Interviewer: How does the starting design, a 64-residue minibinder, sit on its target, the bacterial ribonuclease VapC?

Target sequence: MKYVLDTNACIRILKGDAPSMLRKIVCVSTDNVIIPAIVRFELYYGAYKRSRSAETLNKLNDFLETFEHADMDSRVGEIAGKLRADLERKGQPVGPYDLLIGATAISLGCILITHNKREFSRIDNLVVEDWEE

Starting binder: METIAEAIERFERQDTAAARRAVERGREYLRDPSLSELSDPELARFLAHLVDIQSSGDFADFDA

Structure prediction before any mutation:
């Protein structure tokens, strides 16, 4: 079984604010945990907007290298496009980055790990777990 | 390959606020058997690395 982390989950690990999530990640092994490219983009943005030190970027890179990555490909684009149109028709829009994270998890057949189940539960065919409960 | 206990010993030899935070964080993790009793050296290394990351202050104000 493989898992996708959202951006806030990664931030909570980096800050040390989520011991229950850390225990679960260790339990399933980091080899089975994926950080998608959209999440990597948001984490690099956070690092560059706050600090430009090489030391901060090296620490972030070491953290990211512990996990597997998933690129955004044309299949993710198609899934996300359909989901966006369907959600807008229902009057239940989801933020564009969260939509792409969810589409990545669907494309890979992975469970999404998030503390924001309310937003992600709007996305059909997405399995969601909250490891901070 | 550095364990949490070895990381604590390294930080105890330093005289900085960040090193003291690293010792506190490392001891917190050692008190948790699910984190301290790992057979996989890569997971143990990951946790030792997190002790350094979390104690540095570099990510204290991170938001999405």
């Amino acid at each position: 079984m493989k898992y996708v982390l959202d951006t806030n989950a990664c931030i909570r690990i980096l800050k040390g604010d989520a011991p229950s999530m850390l225990r679960k990640i260790v339990c399933v092994s980091t080899d089975n945990v994926i950080i998608p490219a959209i999440v990597r983009f948001e984490l690099y943005y956070g690092a560059y907007k706050r600090s430009r030190s090489a030391e901060t970027l090296n620490k972030l890179n070491d953290f990211l290298e512990t996990f597997e990555h998933a690129d955004m490909d044309s299949r993710v684009g198609e899934i996300a496009g359909k989901l966006r149109a369907d959600l807008e028709r229902k009057g239940q829009p989801v933020g564009p980055y969260d939509l792409l994270i969810g589409a990545t998890a669907i494309s890979l057949g992975c469970i999404l790990i998030t503390h924001n189940k309310r937003e992600f539960s709007r996305i059909d065919n997405l399995v969601v777990e909250d490891w901070e409960e | 390959m550095e364990t949490i206990a070895e990381a604590i010993e390294r930080f105890e030899r330093q005289d900085t606020a960040a090193a003291r935070r690293a010792v506190e964080r490392g001891r917190e993790y050692l008190r948790d058997p699910s984190l301290s009793e790992l057979s996989d050296p890569e997971l143990a290394r990951f946790l030792a690395h997190l002790v350094d990351i979390q104690s540095s202050g570099d990510f204290a104000d991170f938001d999405a």

Designer: All structures and binding effects here are computed predictions, not measurements. The binder's second helix lies by target G16 and L22. Its third helix lays F46, L47 and L50 across a hydrophobic patch including target I13, L22, V26 and F63. In its tail, F59 rests against target L14 and L60, and F62 against target I11, G46 and A47.

Interviewer: Can you tell me whether F46Q with H49I improves or worsens binding?

Designer: It greatly worsens predicted binding. Binder F46 covered target L22, T30, F63, T66 and F67, while glutamine keeps only T66, with a hydrogen bond. Binder I49 just grazes target D62, where histidine rested. Lost hydrophobic coverage may matter, but the changes aren't separated. The start remains the current lead.

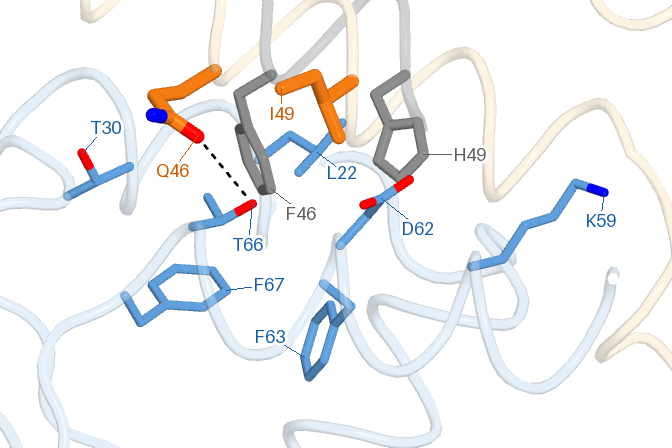
F46Q and H49I near target L22, D62, F63 and T66, with old side chains gray, new ones orange and target residues blue. These views use one predicted model apiece and draw its polar contacts as dashes; the text follows the consensus of the predictions, so the two can differ.

Interviewer: Does the R25F variant hold on to the target more tightly?

Designer: Seemingly yes, in the model. In the second helix, arginine hydrogen-bonded to the backbone of target G16. Phenylalanine instead lies against target R23 and V26, probably suiting the valine and the arginine's hydrocarbon stem. Binder E28 also gains a salt bridge to target R23, and binder E37 a backbone hydrogen bond to target V26. This becomes the current lead.

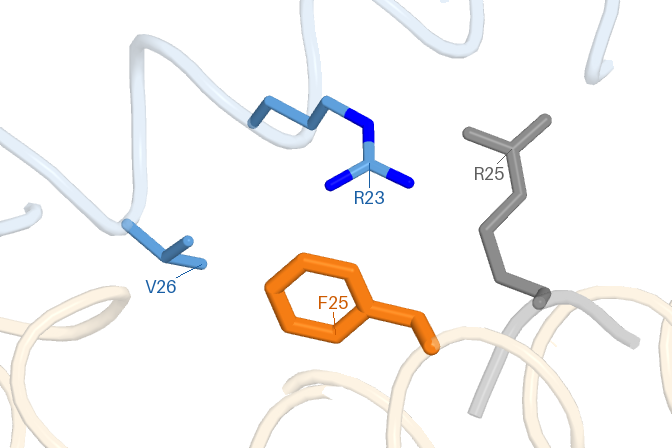
R25F beside target R23 and V26, with the old binder laid onto the new pose.

Interviewer: I only have budget for variants that improve binding. Does E28W with F46M qualify?

Designer: It qualifies; predicted binding goes up. Binder W28 gives up the salt bridge to spread its broad ring over target R23, V26 and C27. Binder M46 keeps target L22 and T66 but covers less than phenylalanine did. The tryptophan's added surface could explain the gain, though neither change is isolated. Both carry forward.

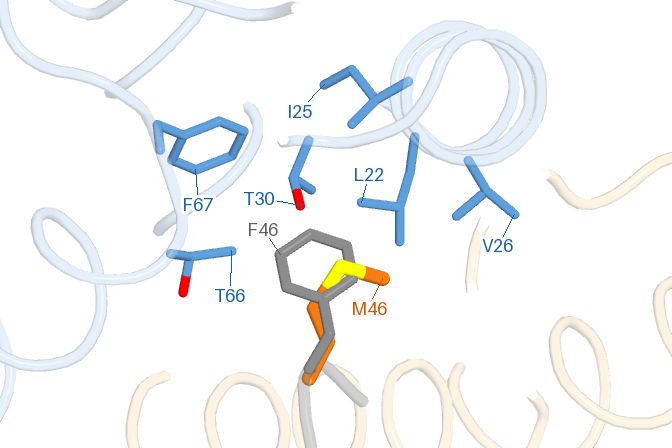
F46M among target L22, V26, T66 and F67.

Interviewer: Classify the effect of R21E with E37N on affinity: enhancing, neutral, or detrimental?

Designer: Detrimental, as computed. Binder R21, in the second helix, donated a hydrogen bond to the backbone of target G16. Glutamate cannot, and only brushes target P19. In the binder's loop, N37 keeps the backbone bond to target V26 and adds one to target C27. That makes R21E the likelier cause, though unproven.

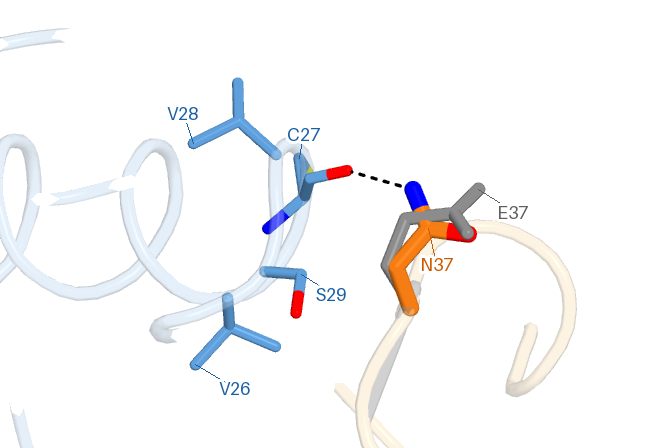
E37N alongside target V26, C27, V28 and S29.

Interviewer: Up, down, or flat: how does L50R with F62N affect binding?

Designer: Far down, in the prediction, and the binder can't be placed reliably. Binder L50 touched target I13 and L22, while binder F62 nestled among target I11, L14, L43, G46 and A47. Charged or polar replacements presumably suit these nonpolar surfaces poorly, but there are no dependable new contacts to read.

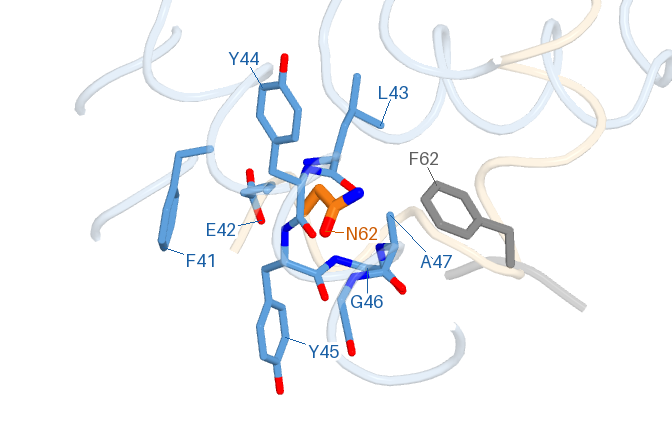
F62N near target L43, G46 and A47, with the variant laid onto the earlier design's pose.

Interviewer: Which direction does affinity move with F25R?

Designer: Steeply downward, as modelled. Binder F25 lay across target L22, R23 and V26. The restored arginine reaches for the backbone of target K15 and G16, and the binder shifts. Its R21 loses target G16, and its W28 loses target R23. The phenylalanine apparently helps seat the whole helix, and it stays.

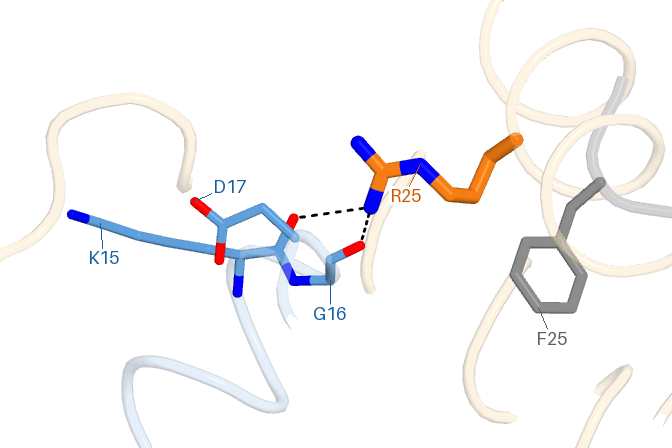
F25R near target K15, G16 and D17, with the old binder laid onto the new pose.

Interviewer: Does F59V with F62Y improve or worsen binding?

Designer: It worsens predicted binding substantially. Binder F59 spanned target L14, T56, K59 and L60, whereas the short valine scarcely reaches L14. Binder Y62 stays among target I11, L43 and A47 but loses the backbone hydrogen bond to target K15. Either the missing ring or the added hydroxyl could be responsible.

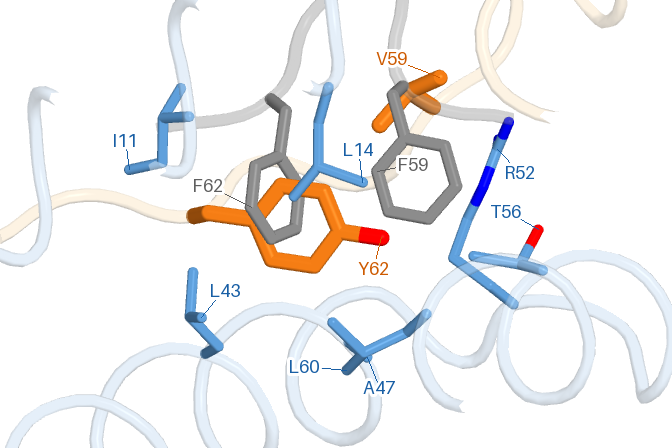
F59V and F62Y among target I11, L14, L43 and L60, with the old binder laid onto the new pose.

Interviewer: Does the variant with F25W and L50I hold on more tightly?

Designer: Seemingly not; its modelled grip loosens greatly. Binder W25 meets target P19 and L22, leaving R23 and V26. Binder I50, branched nearer the backbone than leucine, only skims target I13 and L22. Both positions remain hydrophobic, which suggests that shape matters at one or both.

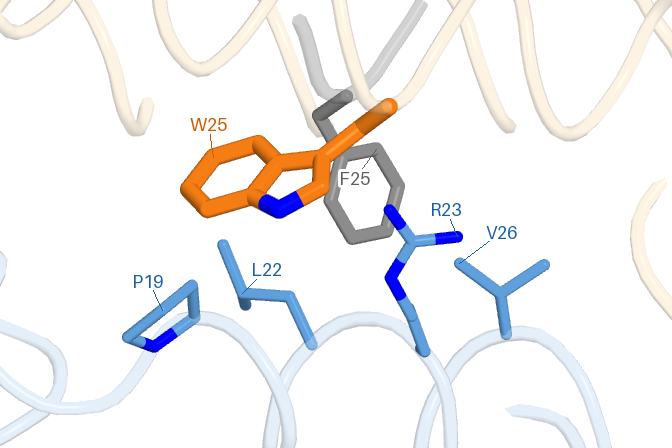
F25W beside target P19, L22, R23 and V26.

Interviewer: Does M46H earn a place in my budget?

Designer: It doesn't; expected binding goes down. Methionine fitted against target L22 and T66, while histidine makes only glancing contact with target T30 and T66. The stiffer, more polar ring probably follows this surface less well. The current lead keeps M46.

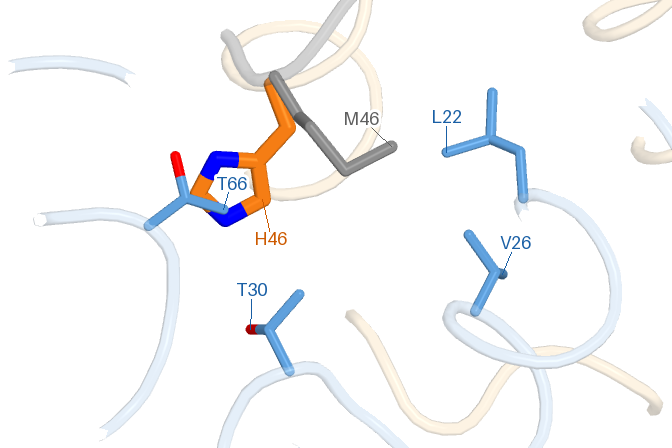
M46H near target L22, V26, T30 and T66.

Interviewer: Is R21L with M46Q enhancing, neutral, or detrimental?

Designer: Neutral, by prediction. Binder L21 trades the hydrogen bond to target G16 for contact with target D17, A18, P19 and L22. Binder Q46 trades methionine's packing for hydrogen bonds to the backbone of target V26 and V28. Gains and losses seem to cancel, and neither change is kept.

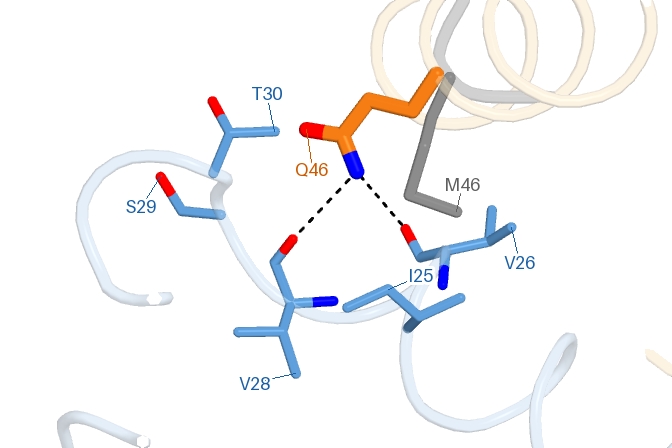
M46Q near target V26, V28 and T30, with the old binder laid onto the new pose.

Interviewer: Up, down, or flat for D58N?

Designer: Flat, as computed. In the binder's tail, aspartate hydrogen-bonded to target T56, while asparagine only brushes it and target R50, S53 and E55. A new salt bridge between binder D52 and target K59 may offset the loss. The current lead stands.

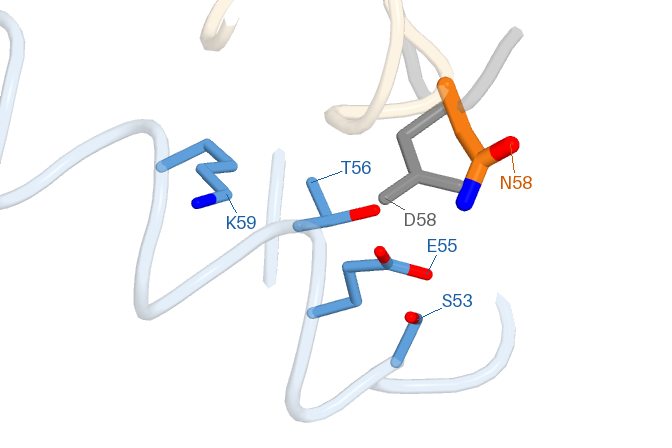
D58N beside target S53, E55, T56 and K59.

Interviewer: Which way does affinity move with H49T and D58E?

Designer: Upward, in the model. Binder T49 rests on target D62, as histidine did. Binder E58, longer than aspartate, keeps the hydrogen bond to target T56, adds contact with target E55, and bonds through its backbone to target R50. The bridge from binder D52 to target K59 appears here too. More changes around E58, but the credit belongs to the pair, and both join the current lead.

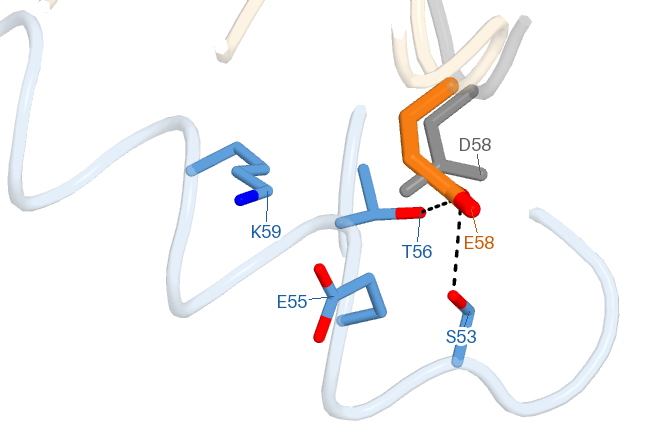
D58E beside target S53, E55, T56 and K59.

Interviewer: Can you tell me whether L35Q with E37Q improves or worsens binding?

Designer: Neither; the prediction looks neutral. Binder loop position 35 hardly meets the target either way. Binder Q37 moves its backbone bond from target V26 to C27, stays against target V28 and S29, and hydrogen-bonds to target S29 and N32. Those extra bonds bring no evident benefit, and neither change carries forward.

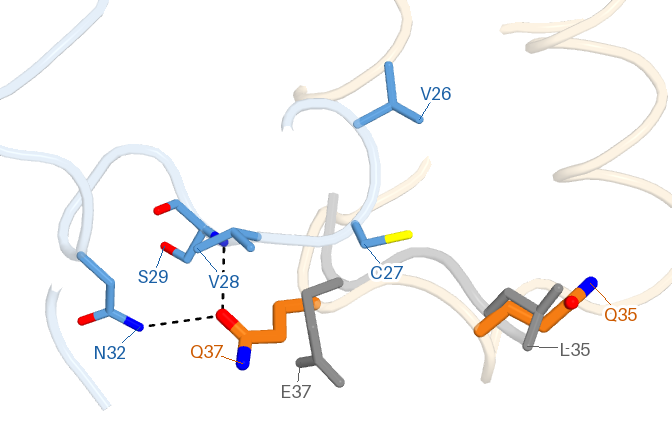
L35Q and E37Q alongside target V26, C27, S29 and N32.

Interviewer: Does the E37A variant hold on more tightly?

Designer: Seemingly not; its predicted grip loosens. Glutamate lay along target C27, V28 and S29, whereas alanine has no lasting contact. Even the backbone bond to target V26 goes, suggesting that a longer side chain helps hold the loop in place. Binder R21 also loses target G16.

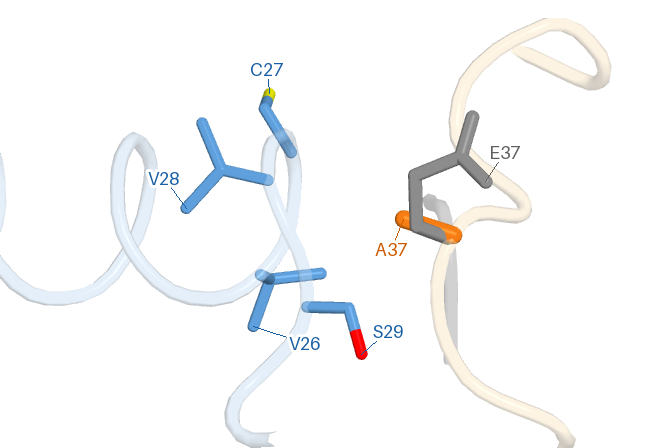
E37A alongside target V26, C27, V28 and S29.

Interviewer: On the same budget, does Q54E with F59V qualify?

Designer: It doesn't; computed binding falls sharply, with no trustworthy placement of the binder. Binder Q54, in the third helix, hydrogen-bonded to the backbone of target I13, and glutamate lacks its donor group. Valine removes the ring that lay against target L14 and L60. Either loss might explain it.

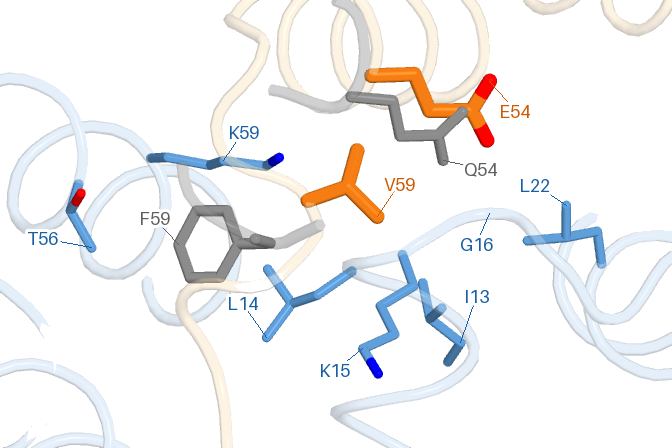
Q54E and F59V near target I13, L14, G16 and T56.

Interviewer: How would you classify S56D with F62L?

Designer: Strongly detrimental to predicted affinity. Binder S56 scarcely met target K59; aspartate forms a salt bridge there but sits near the like charge of target E55. Binder L62 keeps target I11 and G46, while losing target L43, A47, R50 and the backbone bond to K15. Repulsion and a less filled site may both contribute, and neither change is kept.

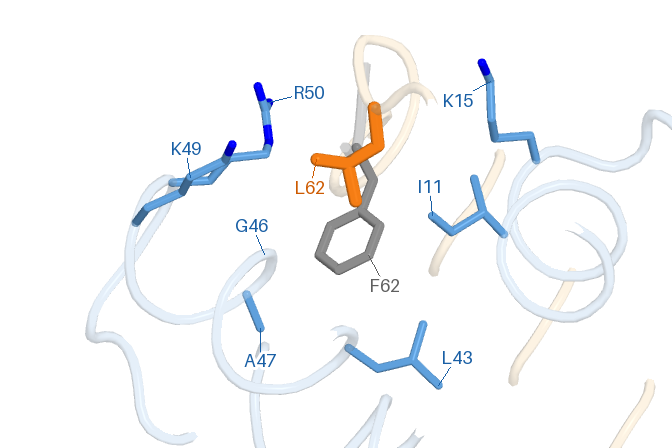
F62L among target I11, K15, L43, G46 and A47.

Interviewer: Which design comes out best overall?

Designer: The one carrying R25F, E28W, F46M, H49T and D58E. It is predicted to bind far better than the start, with a confidently modelled interface.

Final sequence: METIAEAIERFERQDTAAARRAVEFGRWYLRDPSLSELSDPELARMLATLVDIQSSGEFADFDA

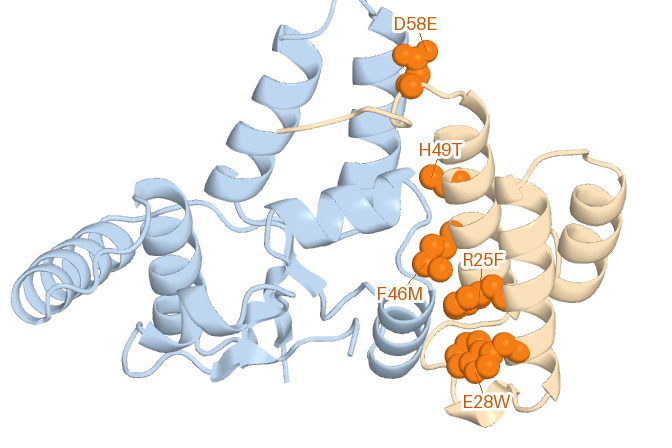
The final complex, with the target pale blue, the binder pale orange and side chains that differ from the start as orange spheres.

Interviewer: So what does this target want from a binder?

Designer: The predictions favor aromatic cover over target L22, R23, V26 and C27, supplied by binder F25 and W28, with the clearest evidence for F25. They favor M46 and L50 along the binder's third helix, and its F59 and F62 in the sites around target L14 and I11. Every variant altering binder 50, 59 or 62 fares far worse, though always with two changes at once.

Around that core, they favor binder R21 and Q54 donating hydrogen bonds to the target backbone, a long polar residue such as glutamate or glutamine at binder 37, and binder E58 together with T49. They argue against arginine at binder 25, histidine at 46 and alanine at 37. More tentatively, they warn against shrinking the tail's rings, adding polarity at binder 50 or 62, or treating hydrophobic side chains as interchangeable.